The target is a glutaredoxin, a small thiol-disulfide redox protein, from unclassified Candidatus Methanoperedenaceae.

Target sequence: MVSVKLYSAQSCPFCAMARNFFKGAGVEFEDIDMSKDPDAAEEMVRKSGKMLIPQIEIGDTIIVGFDEEAIKRELGIDV

Starting nanobody (VHH) binder: QVQLVETGGGLVQAGGSLRLSCAASGNIASIDIMGWYRQAPGKQRELVAAITSSGKTRYADSVQGRFTISRDNAKNAVYLQMNSLTPEDTAVYFCNAFVRVDPNIQAMAMYWGQGTQVTVSS

Co-folded model of the target and the binder:
């Protein structure tokens, strides 16, 4: 099973969309809430070079923003 | 880029009220989401309230019915009216904003103010 990490914040609407997509697709994921853990933002930027949320890490691939089609391709699903 | 400045914090007795204000400045046309988070000593930062540019609101359960968030889109300002305060509300309150910087990407830039202290004495 490939690892999925979501870099998010509580009041971000695109982050909520990503959470709903993963829950609806039955995909397990680690929700890294940067509003609660500011150090997570440094890790996200170190990996992607972008200070934007959400970001979705699937294995070694990072998708900046909620891009349902890119997520489906990386996960190999058609939800 | 975007700077957020909070005002209105201070010391108040339990049962009292405070009104927090936050103004955004910088190179922005509009701000999609504005809000307030708070951090009490030894605790994680938590959402207090958020409001969209269309006026849709969200509140933490612990403040529902006591706090009211509002915004002035023309001024890029957000306000938090805090009533029926208790010592449990003591925290640094942070203004927060989300700005969509690229219309082709479903992502937002996130900004924080420096915080304003609210202390509720028993």
């Amino acid at each position: 099973m490939v690892s999925v990490k979501l870099y998010s914040a509580q009041s971000c609407p695109f982050c909520a969309m990503a959470r709903n997509f993963f829950k609806g697709a039955g995909v397990e994921f680690e929700d890294i809430d940067m509003s609660k853990d500011p150090d997570a933002a440094e890790e996200m930027v170190r990996k992607s070079g972008k200070m934007l949320i959400p970001q979705i890490e699937i294995g070694d691939t990072i998708i900046v923003g909620f891009d349902e089609e890119a997520i489906k391709r990386e996960l190999g699903i058609d939800v | 880029q975007v700077q957020l400045v909070e005002t209105g914090g201070g010391l108040v007795q339990a049962g009292g009220s405070l009104r927090l204000s936050c103004a955004a400045s910088g190179n922005i046309a509009s701000i999609d989401i504005m809000g307030w988070y708070r951090q009490a000593p030894g605790k994680q930062r938590e959402l207090v309230a958020a409001i969209t540019s269309s006026g849709k609101t969200r509140y933490a359960d612990s403040v529902q019915g006591r706090f009211t968030i509002s915004r002035d889109n023309a001024k890029n300002a957000v306000y938090l009216q805090m009533n029926s305060l208790t010592p449990e509300d003591t925290a640094v309150y942070f203004c927060n904003a989300f700005v969509r910087v690229d219309p082709n990407i479903q992502a937002m830039a996130m900004y924080w103010g420096q915080g304003t202290q609210v202390t509720v004495s028993s």

The target's site is mostly loops, spanning Ala9 to Cys12, Met34 to Lys36, Met51 to Pro54, Gly65 and Phe66, with Pro13 and Phe14 in a helix and Val64 in a strand. The binder meets it with its framework and its complementarity-determining regions (CDRs). Numbering is sequential along each chain, not by an antibody scheme.

All structures and binding outcomes here are computed predictions, not measurements. Each step applies swaps to the parent, the best binder so far.

Problem 1. What does p.Met108Ile do in CDR3?

Solution. It is predicted to be harmful and is dropped. Isoleucine keeps the backbone hydrogen bond with target Ile53 and the contact with Phe14, but trades Pro13 for Cys12. Its shorter, branched shape may cover this surface less well.

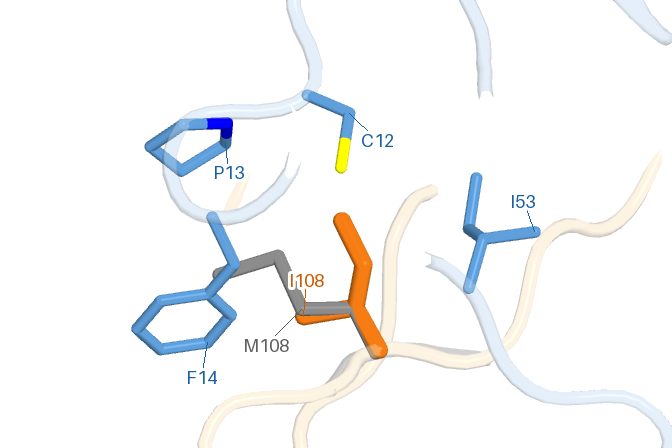
The p.Met108Ile swap, old side chain gray and new orange, with target Cys12, Pro13, Phe14 and Ile53 in blue. Here and below, any dashes link polar atoms that lie close in one sampled model; only those that persist from model to model count as bonds in the text.

Problem 2. How does p.Phe98Leu fare in CDR3?

Solution. The modelled interface improves, making this the parent. Leucine still lies against target Ser11 and Cys12 but gives up Ala9 and Ile53. Binder Tyr37 gains packing against Ser11, and binder Met110 against Ala9, suggesting that a smaller hydrophobic group lets its neighbours settle closer.

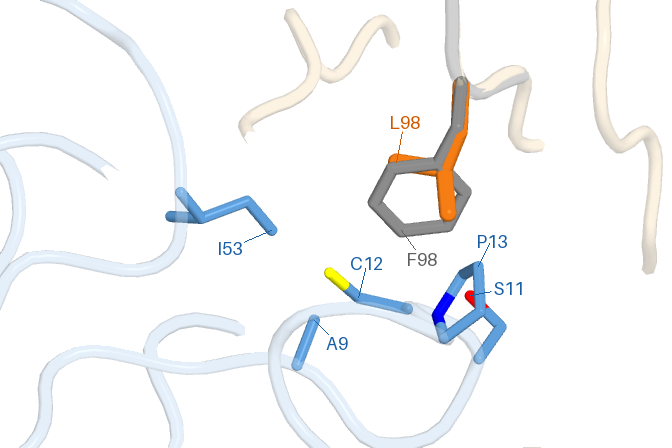
The p.Phe98Leu swap beside target Ala9, Ser11, Cys12 and Ile53.

Problem 3. What follows from p.Ala109Gly in CDR3?

Solution. A predicted loss follows, so alanine stays. Either residue only grazes target Met51 and Leu52, but binder Tyr37 loses its packing against target Ser11. Glycine's flexibility may loosen the loop.

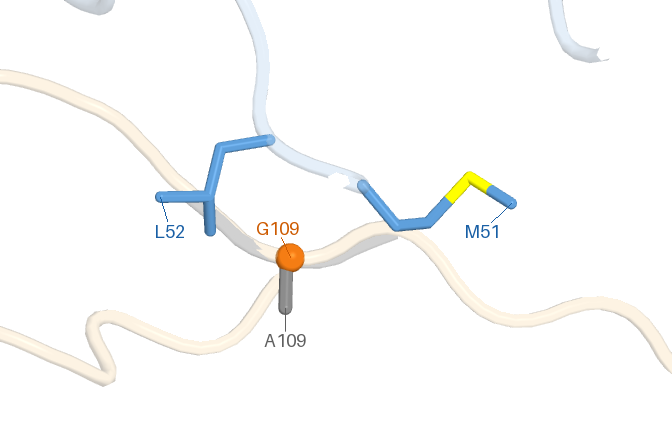
The p.Ala109Gly swap near target Met51 and Leu52.

Problem 4. What is the effect of p.Gln106Asn in CDR3?

Solution. It is predicted to be harmless but no real help, and the parent stands. The shorter amide preserves packing against target Phe14 and Phe66 and backbone pairing with Phe66. An added hydrogen bond to that backbone brings no evident benefit.

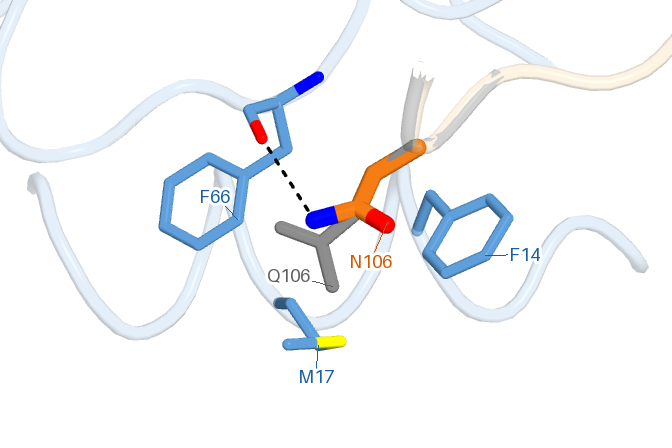
The p.Gln106Asn swap with target Phe14 and Phe66.

Problem 5. How do p.Arg58Lys in CDR2 and p.Leu98Asn in CDR3 fare together?

Solution. The pair is far inferior by the score and is discarded. Lysine lacks arginine's hydrogen bond to the target Gln10 backbone, while asparagine replaces packing against target Ser11 and Cys12 with a hydrogen bond to Ser11. Either loss could be responsible.

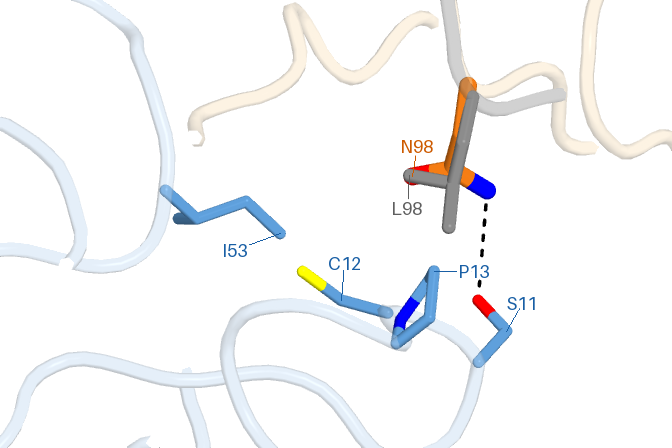
The p.Leu98Asn swap beside target Ser11 and Cys12.

Problem 6. What does p.Ile33Thr do in CDR1?

Solution. The prediction is about level, so the parent remains. The smaller, polar threonine slips from isoleucine's close contact with target Pro13, while binder Arg45 gains a hydrogen bond to the target Ser35 backbone. These changes may offset each other.

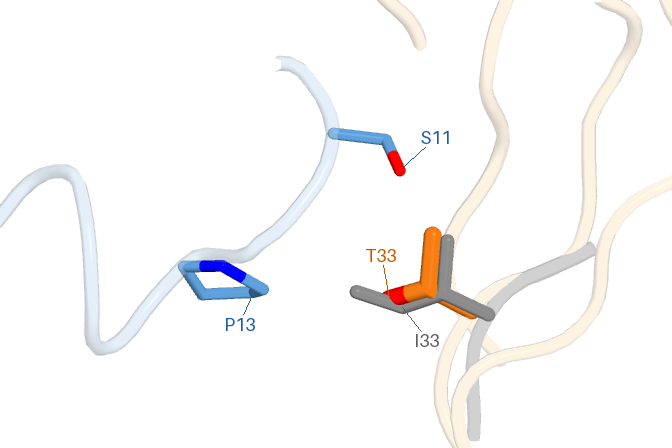
The p.Ile33Thr swap near target Ser11 and Pro13.

Problem 7. What happens with p.Leu98Ser in CDR3?

Solution. The modelled interface deteriorates, and leucine is kept. Serine merely brushes target Ser11, where leucine rests against both Ser11 and Cys12. Nonpolar bulk seems to matter here, even though binder Arg45 again bonds to target Ser35.

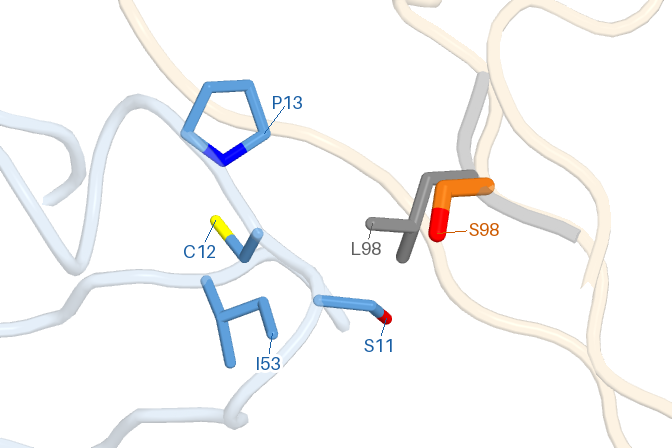
The p.Leu98Ser swap with target Ser11 and Cys12.

Problem 8. What comes of p.Ile33Val in CDR1 with p.Gln106Asn and p.Ala109Arg in CDR3?

Solution. They give a predicted gain, and all enter the parent. Valine maintains contact with target Pro13, asparagine adds a hydrogen bond to the target Phe66 backbone, and arginine, like alanine, hardly reaches target Met51 and Leu52. Binder Arg45 also bonds to target Ser35. Asparagine alone is neutral in step 4, and no single swap can take the credit.

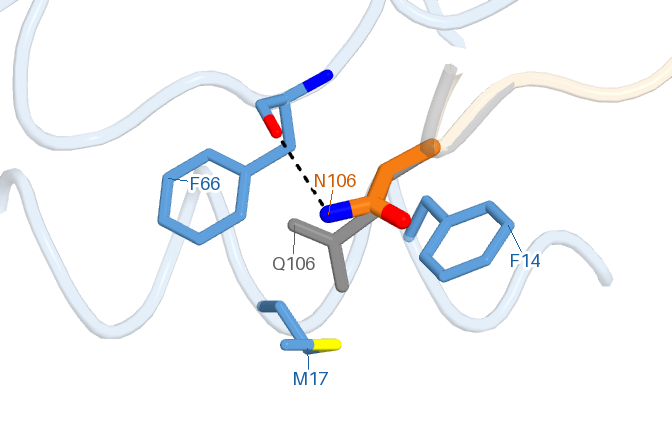
The p.Gln106Asn swap beside target Phe14, Met17 and Phe66.

Problem 9. How does the binder respond to p.Val33Ser in CDR1 and p.Arg58Tyr in CDR2?

Solution. The predicted loss is large, and neither is kept. Serine gives up target Pro13, and tyrosine forfeits the bond to target Gln10 without finding a lasting partner. Binder Tyr37 also loses its hydrogen bonds and packing with target Ser11, so the disturbance appears to spread into the framework.

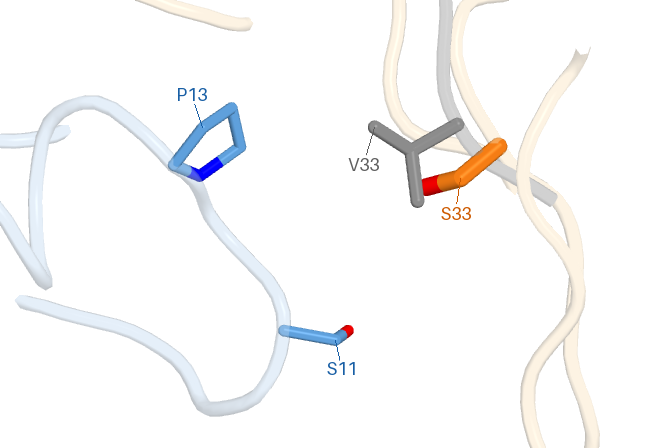
The p.Val33Ser swap near target Ser11 and Pro13.

Problem 10. What do p.Ile105Thr and p.Met108Tyr do in CDR3?

Solution. This design is superior by the score and becomes the parent. Tyrosine retains methionine's contacts with target Pro13, Phe14 and Ile53 and adds packing against Cys12. Binder position 105 only skims target Val64 and Gly65, before and after. Broader coverage by the ring is a plausible cause, though the swaps are not separated.

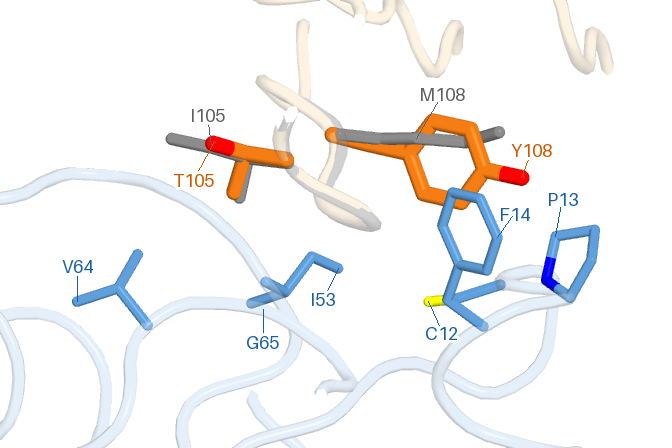
The p.Met108Tyr and p.Ile105Thr swaps with target Cys12, Pro13, Phe14, Val64 and Gly65.

Problem 11. What results from p.Val33Leu in CDR1 with p.Leu98Val and p.Tyr108Phe in CDR3?

Solution. The set is predicted to be very harmful and is dropped. In the parent these positions cover target Cys12, Pro13 and Phe14, but the variant cannot be placed reliably. Each swap is chemically conservative, so hydrophobic character alone seems insufficient.

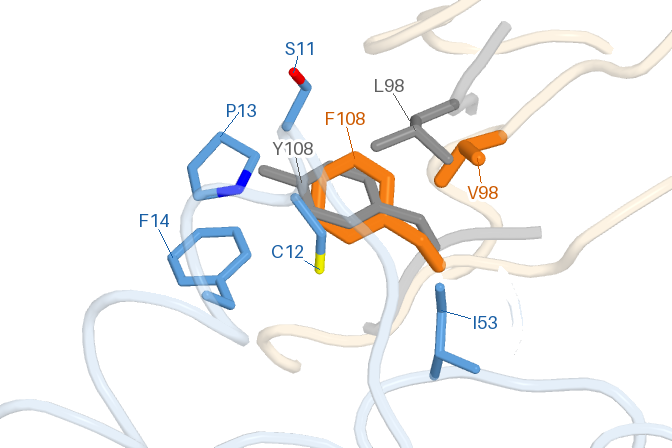
The p.Tyr108Phe and p.Leu98Val swaps beside target Cys12, Pro13 and Phe14.

Problem 12. How do p.Val33Pro in CDR1 and p.Leu98Ile in CDR3 fare?

Solution. The modelled interface deteriorates sharply, and the parent stays. The original residues meet target Pro13 and Cys12, whereas the variant has no dependable binding arrangement. Proline restricts the backbone and isoleucine branches close to it; either might spoil the fit.

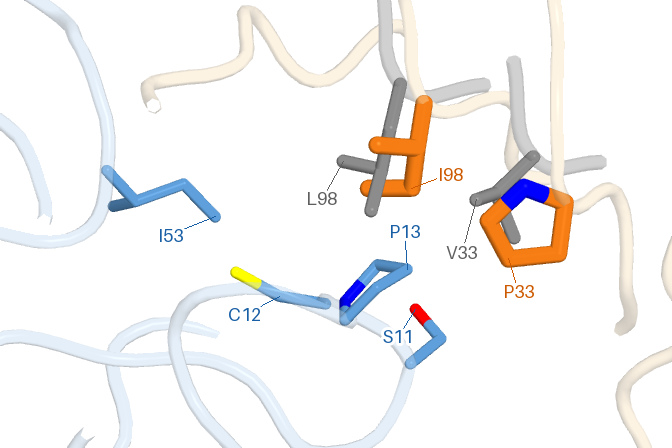
The p.Leu98Ile and p.Val33Pro swaps near target Cys12 and Pro13.

Problem 13. What follows from p.Val33Leu in CDR1 with p.Leu98Ser and p.Tyr108Ala in CDR3?

Solution. A large predicted loss rules them out. The binder's placement becomes uncertain, perhaps because serine and alanine remove much of the bulk covering target Cys12, Pro13 and Phe14.

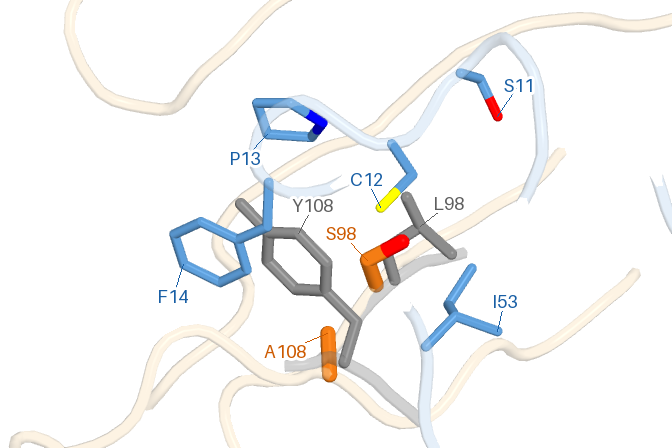
The p.Tyr108Ala and p.Leu98Ser swaps with target Cys12, Pro13 and Phe14.

Problem 14. What does p.Tyr108Phe do alone in CDR3?

Solution. It is far inferior by the score, so tyrosine stays. The binder shifts: phenylalanine leaves tyrosine's target partners, Cys12, Pro13, Phe14 and Ile53, to lie against Val64 and pair backbones with Ile62. Binder Leu47 loses its hydrogen bond to target Gln10. The hydroxyl appears important, although the contacts do not show why.

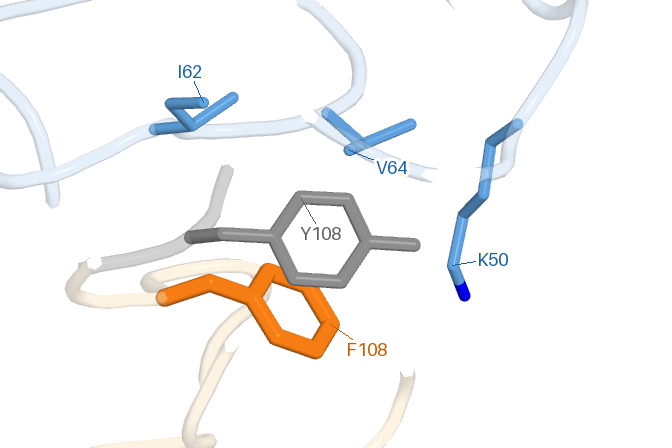
The p.Tyr108Phe swap, with the old binder laid onto the new pose, near target Lys50, Ile62 and Val64.

Problem 15. What is the effect of p.Leu98Arg in CDR3?

Solution. The swap is predicted to be very harmful and is rejected. No trustworthy pose emerges. A long, charged side chain probably suits poorly the space where leucine meets target Cys12.

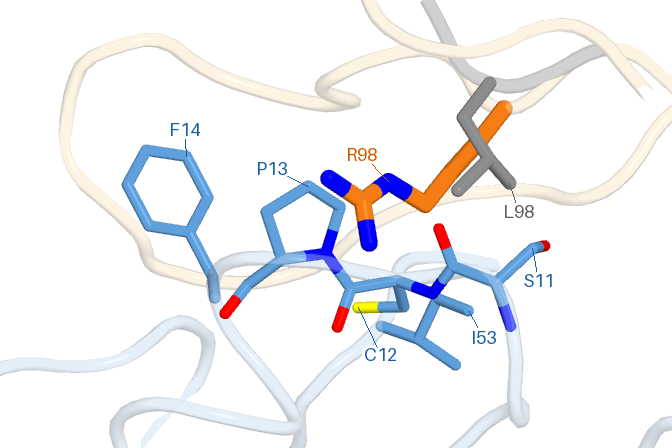
The p.Leu98Arg variant laid onto the parent's pose, beside target Ser11, Cys12 and Ile53.

Problem 16. What happens with p.Asn106Phe in CDR3?

Solution. It roughly ties by the score, leaving asparagine in place. Phenylalanine keeps the packing against target Phe14 and Phe66 and the backbone pairing, but lacks the side-chain hydrogen bond. Binder Arg109 gains contact with target Leu52. The amide therefore seems dispensable.

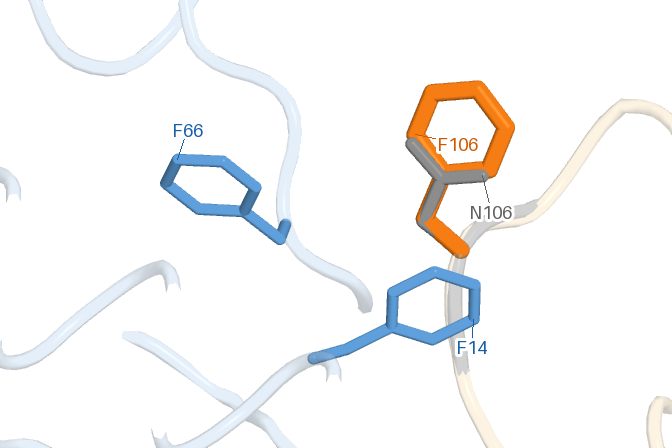
The p.Asn106Phe swap with target Phe14 and Phe66.

Problem 17. How does p.Tyr108Ile fare in CDR3?

Solution. It brings a steep predicted loss and is discarded. The binder cannot be positioned with confidence. As step 1 suggests, isoleucine may be too short to span target Cys12, Pro13 and Phe14 as tyrosine does.

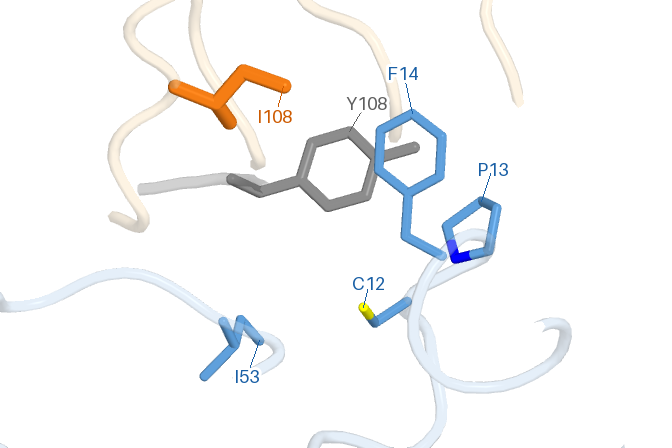
The p.Tyr108Ile variant laid onto the parent's pose, near target Cys12, Pro13 and Phe14.

Problem 18. What comes of p.Val33His in CDR1 with p.Asn106Ala in CDR3?

Solution. The modelled interface deteriorates greatly, and the parent stands. Histidine still meets target Pro13, and alanine retains the contacts with target Phe14 and Phe66 except for the side-chain hydrogen bond. That bond is expendable in step 16, so the contacts leave this result unexplained.

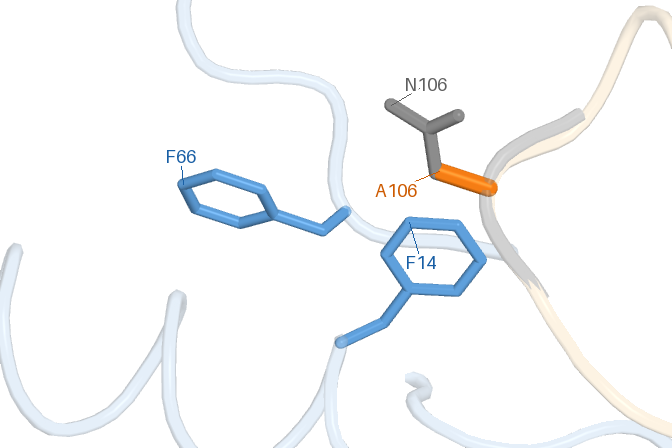
The p.Asn106Ala swap beside target Phe14 and Phe66.

Problem 19. What results from p.Arg58Gln in CDR2 with p.Asn106Phe and p.Ala107Gln in CDR3?

Solution. The combination is far inferior by the score and is dropped. Binder Gln107 rests against target Leu52, which alanine only grazes, but binder Gln58 lacks the bond to target Gln10. Target Ser11 also loses packing from binder Tyr37 and a hydrogen bond from binder Asn96. Phenylalanine makes the same contacts as in step 16, where it is harmless, so suspicion falls on the other swaps.

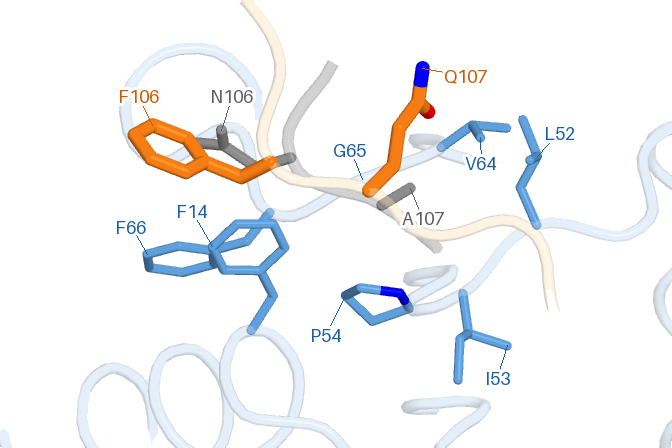
The p.Asn106Phe and p.Ala107Gln swaps with target Phe14, Leu52 and Phe66.

The best design is the parent from step 10, carrying p.Ile33Val, p.Phe98Leu, p.Ile105Thr, p.Gln106Asn, p.Met108Tyr and p.Ala109Arg. It is far superior to the start by the score, and its interface is predicted with confidence.

Final sequence: QVQLVETGGGLVQAGGSLRLSCAASGNIASIDVMGWYRQAPGKQRELVAAITSSGKTRYADSVQGRFTISRDNAKNAVYLQMNSLTPEDTAVYFCNALVRVDPNTNAYRMYWGQGTQVTVSS

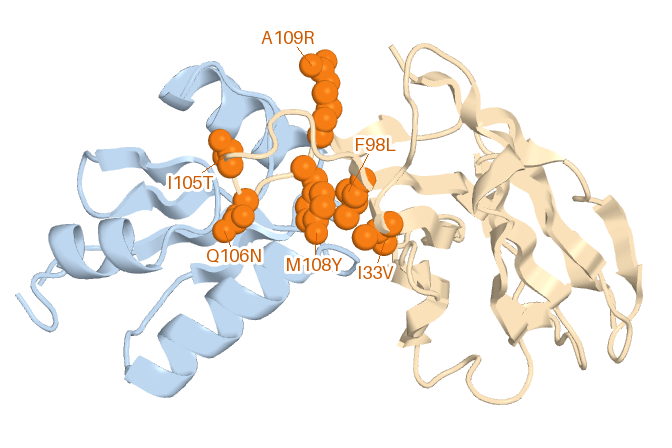
The whole final complex, target pale blue and binder pale orange, with side chains that differ from the start as orange spheres.

Against this target, the predictions favor closely fitted cover over Cys12, Pro13 and Phe14, supplied by binder Tyr108, Leu98 and Val33. Position 108 prefers tyrosine even over phenylalanine, and position 98 a medium-sized nonpolar side chain, while position 33 also tolerates isoleucine or threonine in an earlier parent. Binder positions 108 and 106 pair backbones with target Ile53 and Phe66, and 106 accepts glutamine, asparagine or phenylalanine.

The favored designs also keep a polar network, with binder Tyr37, Leu47, Arg58 and Asn96 bonding to target Gln10 and Ser11. Every replacement of Arg58 accompanies a large predicted loss, though none is tested alone. The predictions argue against isoleucine or phenylalanine at binder position 108, serine or arginine at 98, and glycine at 109.